# Side-chain swaps in a nanobody against a Hyphomonas lipase

The target is a GDSL family lipase from Hyphomonas.

Target sequence: MVFLGDSLTAGFGLAAEEALPEQVANVLKAEGIEARVVNAGVSGDTTANGLARFDWSVTAANADMVVIALGANDYLMGITPELAKQNLSAIIQKAKDNNIDCILVDLQPRSAMEEGGRDAAFASIYPDLAAQFGLIYYPSLMNGVENQPDLLQSDGLHPTSQGVRVMAENLAHFLEPVIERYE

Starting nanobody, numbered sequentially along its chain: QVQLVESGGGLVQAGGSLRLSCAASGATISSFTVTWFRQAPGKEREFVAAVLNYDGTTTYLPSVKGRFTISRDNAKNTVYLQMSSLKPEDTAVYYCGGLKIIGFWLSGLKWYWGQGTQVTVSS

This is the structural model for those sequences.
């Protein structure tokens, strides 16, 4: 499976083996599940960047599955929810056109104080697309770390290596029944 | 008090250049993901360019890519938008918006807005 994502996938500020896809593979292996993971995370990437590199990062990797975890940088940069949704829809359509199963990961970016309904519009992207395309949907990538200062780096944004292990445990257990369909 | 203030707008002929500034006070500029937006009369606010707080990655609206450059100068606590090869369709009020981490991931992001600076490109 290919992890198409941003800094949260790439492992910003961490060693390569500490990144989320690698730690997911480690958790699965400890449960007796061998899964080939490809870390296609690029720090700073938006949904537009992910779309632009889909063929090289996903199709060329001969993926059976793609784990899509993009949109946080779109949110941070003030890109409209409508444009982010359009780009994610196009990524999902490319995966479908290549017979690649999609897992849509919701990053739940939001502000302390919502302005103009933007947070609600951004939040709706992921469940809406999952319903529209019948996708496997993971509702919270940062579950277990988002309000845990000891699990976040000094920027309050990126997980520590321990934070990534928490995320990987949760995500791997979600993925176990999904991956077993391919065995 | 945390503020972002734009400056550098004005009237310029088509093909000309301007440099817009977004200066921060009450916080360091690198604590913001800074985005330039523009709004022409009767149109919705449009994303122009952004620089991420944590790694300095930049992103541009396709129609301005190659003509506009966003940059951050931490010493001056300022983000710039260098605009070149200006066209009449670039005429708008330009705003800087900053998204600042004031806590942790899900409860600690806050938008700060400048008041705008007018850019007018004459043919």
């Amino acid at each position: 499976m290919v992890f198409l994502g941003d800094s949260l996938t790439a492992g910003f500020g961490l060693a390569a083996e500490e990144a989320l896809p690698e730690q997911v593979a480690n958790v699965l292996k400890a449960e007796g599940i061998e899964a080939r993971v490809v870390n296609a995370g690029v720090s700073g990437d938006t949904t537009a960047n992910g779309l632009a590199r889909f063929d090289w990062s996903v199709t060329a990797a001969n993926a059976d599955m793609v784990v899509i975890a993009l949109g946080a940088n779109d949110y941070l940069m003030g890109i409209t929810p409508e444009l982010a949704k359009q780009n994610l829809s196009a990524i999902i359509q490319k995966a479908k056109d290549n017979n690649i199963d999609c897992i849509l990961v919701d990053l739940q970016p939001r502000s302390a104080m919502e302005e103009g309904g933007r947070d609600a519009a951004f939040a709706s992207i992921y469940p809406d697309l999952a319903a529209q395309f019948g996708l496997i949907y993971y509702p919270s990538l940062m579950n277990g770390v988002e309000n845990q200062p000891d699990l976040l780096q000094s920027d309050g944004l990126h997980p520590t290596s321990q934070g990534v292990r928490v995320m990987a445990e949760n995500l791997a257990h979600f993925l176990e029944p999904v991956i077993e369909r391919y065995e | 008090q945390v503020q972002l203030v734009e400056s550098g707008g004005g009237l310029v002929q088509a093909g000309g250049s301007l440099r817009l500034s977004c200066a921060a006070s009450g916080a360091t500029i690198s604590s913001f993901t800074v985005t330039w937006f523009r709004q022409a009369p009767g149109k919705e606010r449009e994303f122009v360019a952004a620089v991420l707080n944590y790694d300095g990655t930049t992103t541009y609206l396709p129609s301005v890519k190659g003509r506009f450059t966003i940059s951050r100068d931490n010493a001056k606590n300022t983000v710039y938008l260098q605009m070149s090869s200006l066209k009449p369709e670039d005429t708008a009020v330009y705003y800087c918006g900053g998204l600042k981490i004031i806590g942790f991931w899900l409860s600690g992001l806050k938008w700060y807005w400048g008041q705008g600076t007018q850019v007018t490109v004459s043919s």

All structures and effects on binding here are computed estimates, presumably reasonable but not measured.

## Trial 1: Y54M+G103D

The Y54M+G103D variant shows far poorer predicted binding than the starting design. In the binder's CDR2, Y54 hydrogen-bonds to target S7 and N73 and rests against S7, F12, L157 and H158. Methionine has neither its ring nor its hydroxyl. In CDR3, G103 only grazes target G156, and aspartate adds charge while restricting the backbone. The variant cannot be placed reliably on the target, and either swap could be responsible. The starting design remains the running best.

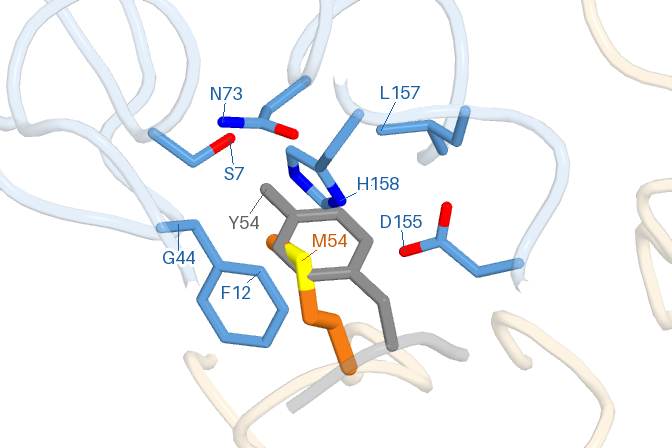
Y54M beside target S7, F12, N73 and H158, with the old side chain gray, the new one orange and target residues blue. These views use one predicted model apiece and draw its polar contacts as dashes; the text counts only contacts that most of the models share.

## Trial 2: I101Y+F104M

As far as predicted binding goes, I101Y+F104M is detrimental. Both CDR3 positions change partners. I101 lies against target L157, whereas tyrosine meets G156. F104 touches target P149 and L152, whereas methionine keeps P149 but trades L152 for the polar N147. Binder L109 also leaves target S111. Reduced contact with the leucines may explain the decline, and the pair is dropped.

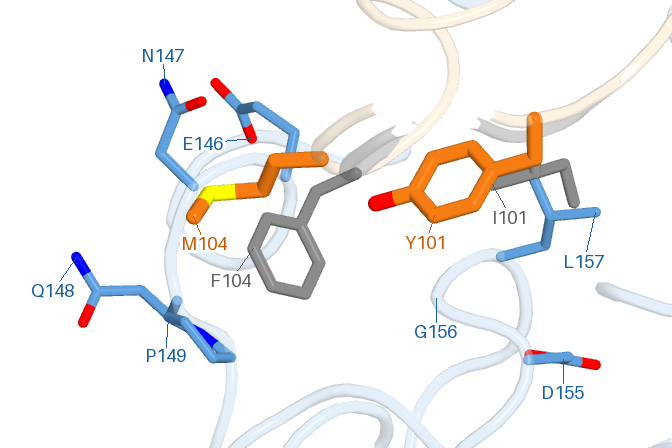
I101Y+F104M near target N147, P149, G156 and L157.

## Trial 3: F104I+L109D

For F104I+L109D, the computed verdict is detrimental. Isoleucine gives up the contacts of F104 with target P149 and L152. Further along CDR3, L109 leans on target Y75, L76 and S111 and shares a backbone hydrogen bond with A112, while aspartate merely brushes Y75. A carboxylate probably suits this largely nonpolar patch poorly, although both swaps remove packing. Neither is kept.

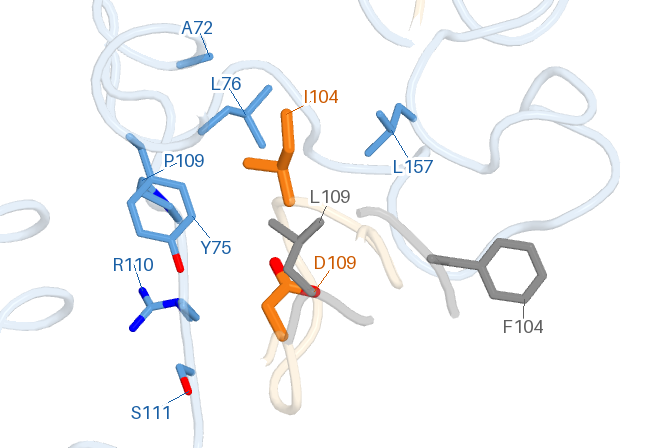
F104I+L109D with target Y75, L76, R110, S111 and L157.

## Trial 4: Y54D+S107L

Against this target, Y54D+S107L is predicted to be strongly unfavorable and is discarded. No dependable binding geometry emerges. Aspartate can accept hydrogen bonds, but it is probably too short to reach target S7 and N73 as tyrosine does, and it offers no ring to F12. Binder S107, in CDR3, has only glancing contact with target A112 and N147, so position 54 has more to lose.

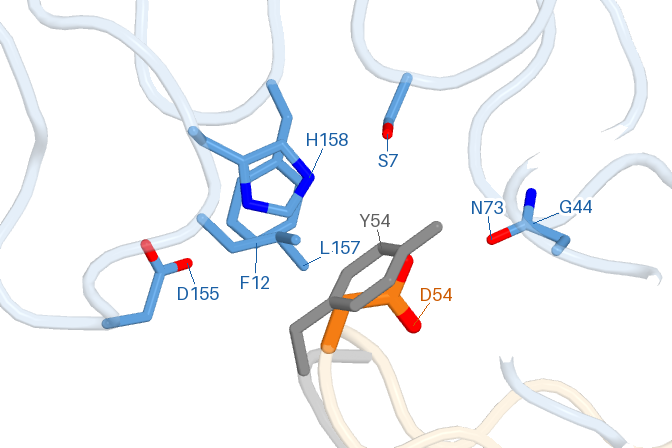
Y54D, with the variant laid onto the earlier design's pose, among target S7, F12, N73 and H158.

## Trial 5: Y54K+L106I

With Y54K+L106I, predicted binding goes down sharply, leaving the running best unchanged. Lysine has the reach that aspartate lacks, but its flexible, charged chain is a poor copy of a flat ring beside target F12 and H158. The CDR3 swap moves a branch point in a residue that skims target L107, Q108 and R110. The modelled complex is too uncertain to reveal new contacts.

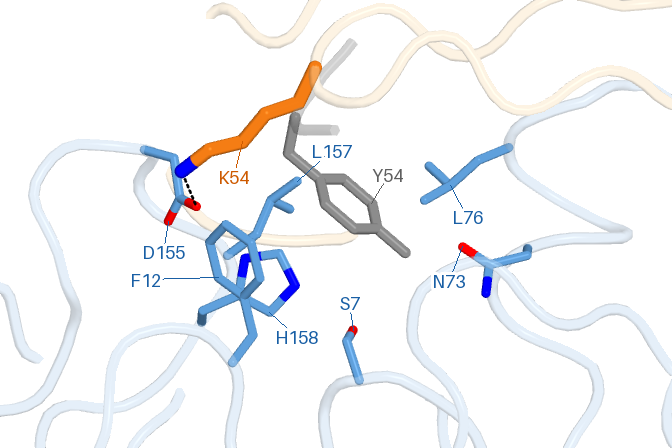
Y54K near target S7, F12, N73, D155 and H158.

## Trial 6: W105Q+S107V

The W105Q+S107V variant shows poorer predicted binding and is set aside. In CDR3, W105 contacts target L8, M142, E146 and L157 and hydrogen-bonds to the backbone of L107. Glutamine preserves the main-chain bond to target G156, but its packing is limited to E146 and L152. Valine at 107 makes only faint contact. Lost nonpolar packing could contribute, yet the paired swaps do not establish that tryptophan is required.

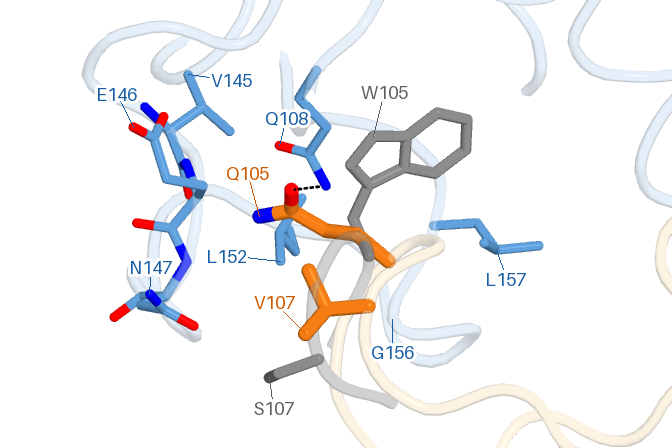
W105Q+S107V with target Q108, E146, L152 and G156.

## Trial 7: L52M+L106F

For modelled binding, L52M+L106F is severely detrimental. Binder L52, in CDR2, nestles among target G44, N73, L76 and M77, while L106 sits loosely by target L107, Q108 and R110. Both swaps preserve hydrophobic character, but the nanobody no longer finds a convincing position. This suggests that shape matters at one or both sites. The pair is not retained.

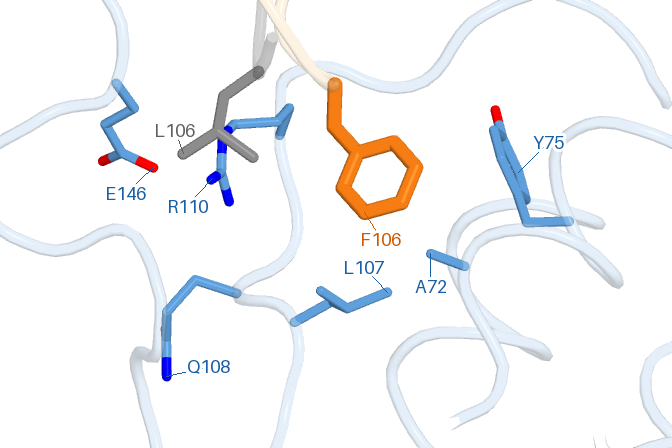
L106F beside target Y75, L107, Q108 and R110.

## Trial 8: T59F+G103T

The prediction for T59F+G103T returns a strongly detrimental verdict, and both swaps are dropped. T59, in CDR2, touches target M77, where a phenyl ring may be too bulky. Threonine at 103 could instead hinder a CDR3 turn near target G156 that glycine permits. Without a trustworthy model of the complex, these explanations cannot be separated.

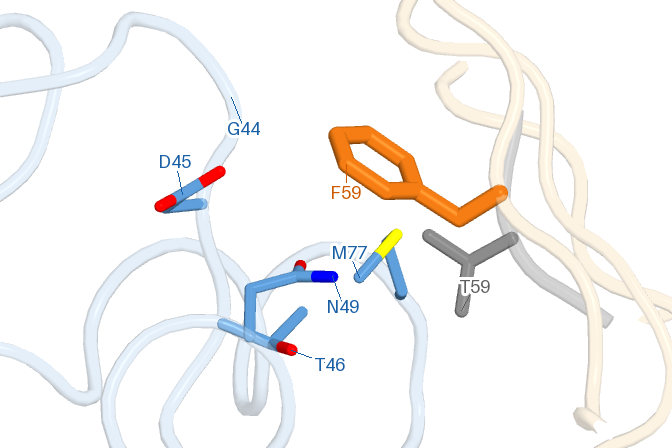
T59F near target G44, T46, N49 and M77.

## Trial 9: Y54L+S107T

Y54L+S107T is expected to be highly unfavorable for binding the lipase. Leucine offers nonpolar surface but cannot reproduce the hydrogen bonds from binder Y54 to target S7 and N73, while S107T adds just a methyl group at a lightly engaged position. The placement is again unreliable, suggesting that hydrophobicity alone is insufficient at 54. The running best stands.

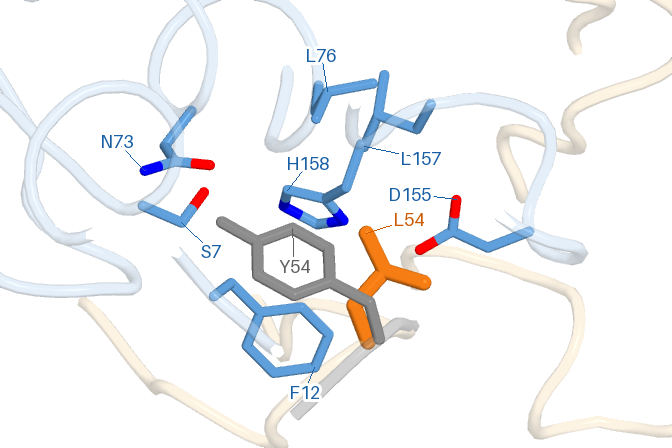
Y54L among target S7, F12, N73, L157 and H158.

## Trial 10: A50V+L106Y

Predicted binding falls steeply with A50V+L106Y. The methyl group of A50, in CDR2, meets target M77, which binder T33, T35, F47, L52 and T59 also surround. Valine may crowd this enclosure, and tyrosine at 106 may fit poorly near target Q108 and R110. No well-defined complex is available to confirm either idea, and the starting design stays in place.

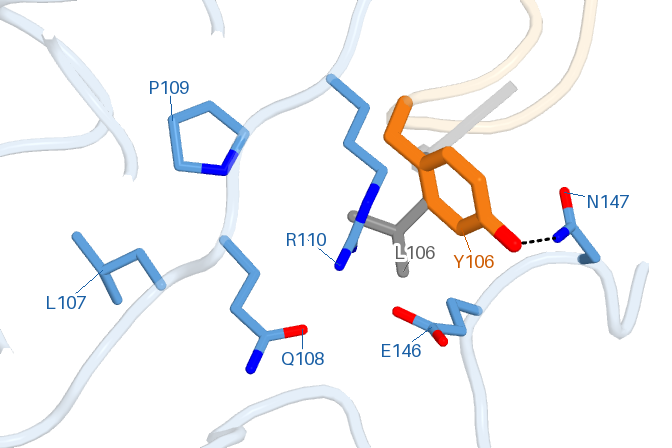
L106Y with target L107, Q108, R110 and E146.

## Trial 11: D55V+S107R

The D55V+S107R variant shows better predicted binding. Both positions go from marginal contact to real engagement. In CDR2, valine settles against target F12 and S43, giving the aromatic ring a nonpolar neighbor in place of a carboxylate. In CDR3, arginine forms a salt bridge with target E146 and hydrogen-bonds to the Q108 side chain and the backbones of Q108 and R110.

Together these gains apparently outweigh the nearby positive charge of target R110 and some lost packing at Y75, L76 and S111. Both swaps enter the running best.

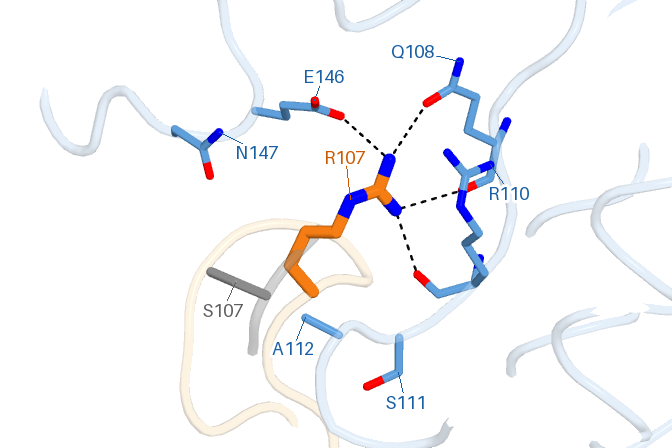
S107R beside target Q108, R110 and E146.

## Trial 12: T33R+L52R

In terms of predicted binding, T33R+L52R is very detrimental. Binder T33, in CDR1, touches target M77, and L52 covers the same residue along with G44, N73 and L76. Long, charged side chains are probably hard to accommodate around this hydrophobic spot. The variant has no credible docked arrangement and is not carried forward.

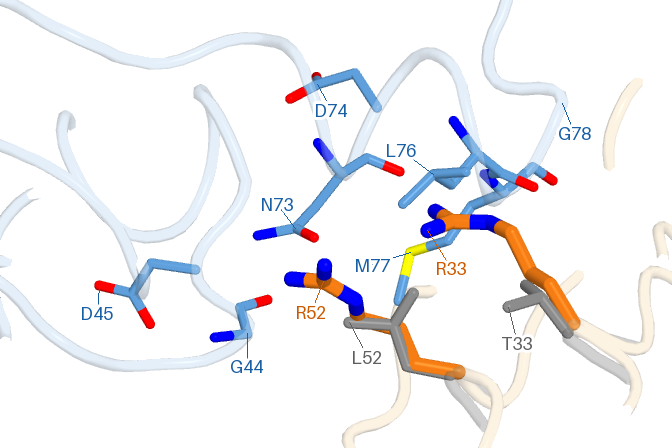
T33R+L52R, with the variant laid onto the earlier design's pose, near target G44, N73, L76 and M77.

## Trial 13: F104Y+W105G

On F104Y+W105G, the computed verdict is beneficial, and the pair joins the running best. Tyrosine keeps the ring contacts with target P149 and L152 and adds N147. Glycine surrenders all the tryptophan's packing but retains the backbone hydrogen bond to target G156. Elsewhere, binder T33 regains target L76, L99 regains Y75 and I102 reaches A112, while binder L106 leaves L76 and R107 loses its bonds to the target backbone.

The indole is therefore dispensable in this setting. Glycine may let the loop settle in a way that glutamine does not, although its effect cannot be separated from that of F104Y.

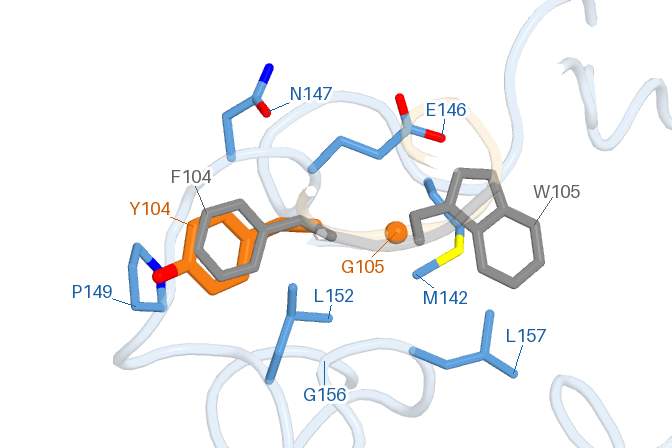
F104Y+W105G with target M142, N147, P149, L152 and G156.

## Trial 14: T33Y+R107Y

Toward the lipase, T33Y+R107Y is modelled as strongly unfavorable. Tyrosine at 33 keeps target L76 but loses M77. Tyrosine at 107 still touches target R110 and E146, with a backbone hydrogen bond to the latter, but cannot form the salt bridge. Binder L52, T57 and L106 also lose target L76, M77 and M142, respectively. Both the missing charge pair and the looser fit around M77 may contribute, and neither swap is kept.

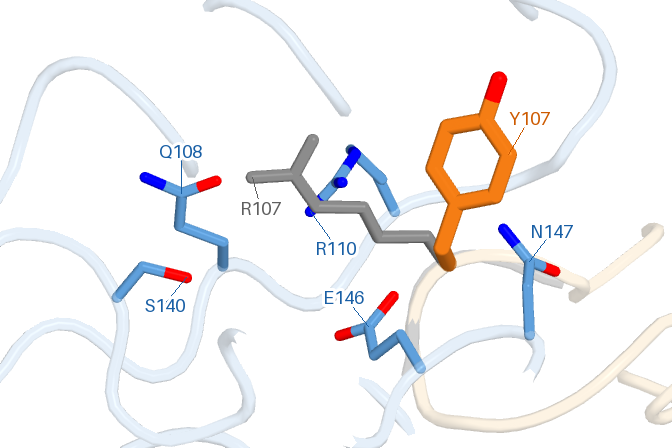
R107Y near target Q108, R110 and E146.

## Trial 15: Y104R+G108R

With Y104R+G108R, expected binding drops a long way. Arginine at 104 finds no lasting partner to replace target N147, P149 and L152. At 108, also in CDR3, arginine only brushes target S111. Binder I102 loses target A112, and L106 loses A72 and P109. The swaps appear to add charge without a useful pairing while sacrificing ring contacts, and the running best is unchanged.

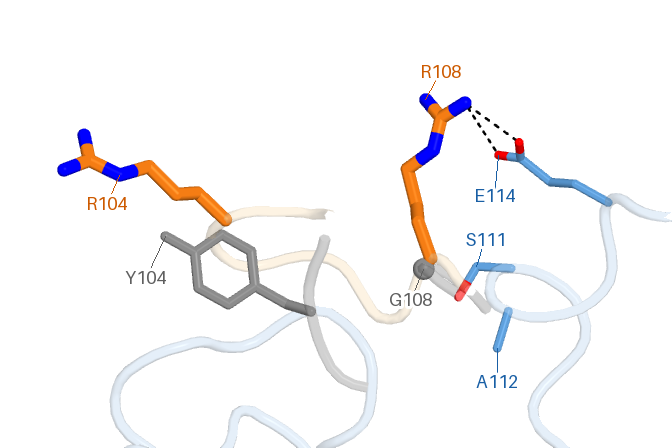
Y104R+G108R, with the old binder laid onto the new pose, beside target S111, A112 and E114.

## Trial 16: L52N+L99V

The L52N+L99V variant shows much poorer predicted binding and is discarded. Asparagine holds on to target M77 but loses G44, N73 and L76. In CDR3, L99 lies against target Y75 and L76, whereas valine scarcely reaches L76. Binder T57 and T59 shift from target M77 toward S43 and T46, and binder T33 leaves L76. A polar residue at 52 plausibly unsettles the hydrophobic enclosure, though L99V may share the cost.

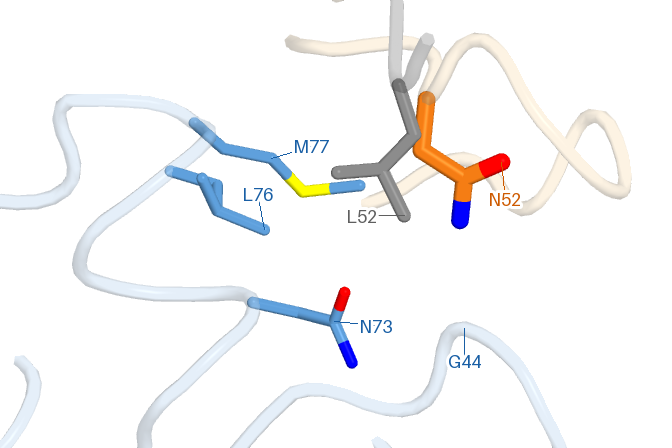
L52N among target G44, N73, L76 and M77.

## Trial 17: L99A+G108S

As far as binding the target goes, L99A+G108S is predicted to be beneficial, and both swaps are kept. The local contacts do not explain why: alanine leaves target Y75 and hardly meets L76, and serine has no consistent partner. Elsewhere, binder I101, L106 and W111 gain target G156, L76 and M77, respectively, while I102 loses target A112 and L106 loses L107 and a backbone bond to R110. The benefit may come indirectly from a rearranged CDR3.

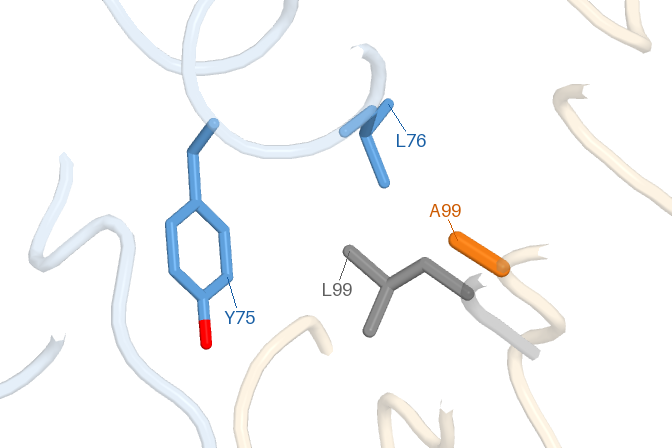
L99A beside target Y75 and L76.

## The resulting design: D55V+L99A+F104Y+W105G+S107R+G108S

The best design overall combines the swaps of trials 11, 13 and 17. It is predicted to bind far better than the starting nanobody, and its interface is modelled with confidence.

Final sequence: QVQLVESGGGLVQAGGSLRLSCAASGATISSFTVTWFRQAPGKEREFVAAVLNYVGTTTYLPSVKGRFTISRDNAKNTVYLQMSSLKPEDTAVYYCGGAKIIGYGLRSLKWYWGQGTQVTVSS

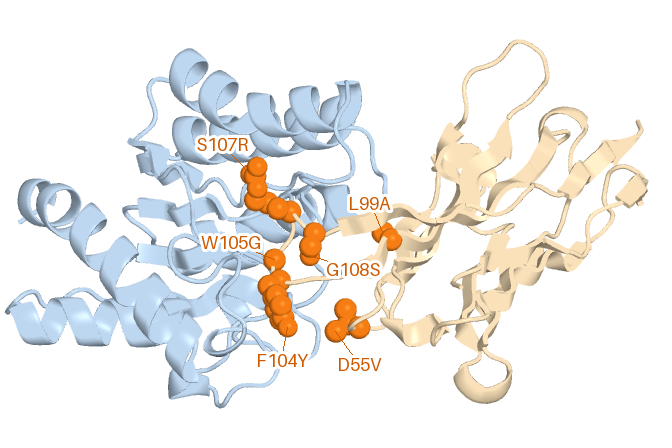
The whole final complex, with the target pale blue, the binder pale orange and side chains that differ from the start as orange spheres.

## What the target wants from a binder

The predictions favor a close, uncharged fit around target Y75 through I79, centered on M77. Binder T33, T35, A50, L52, T57, T59 and W111 surround that methionine, while F47 meets target I79, and L106 and L109 cover Y75 and L76. Nearby, they favor tyrosine at binder 54, which combines ring packing against target F12 and H158 with hydrogen bonds to S7 and N73, and a small hydrophobic neighbor such as valine at 55.

In CDR3, the favored combination has an aromatic ring at 104 against target P149 and L152, a backbone hydrogen bond from 105 to target G156, and small residues at 99, 105 and 108. Arginine at 107 stays against target E146, although the salt bridge seen earlier is absent from the final model.

Because every swap is tested with a partner, the cautions about single positions are inferences. The predictions argue against replacing Y54 or L52, enlarging 33, 50 or 59, placing an aromatic ring at 106, removing the ring at 104, or introducing an acid at 109.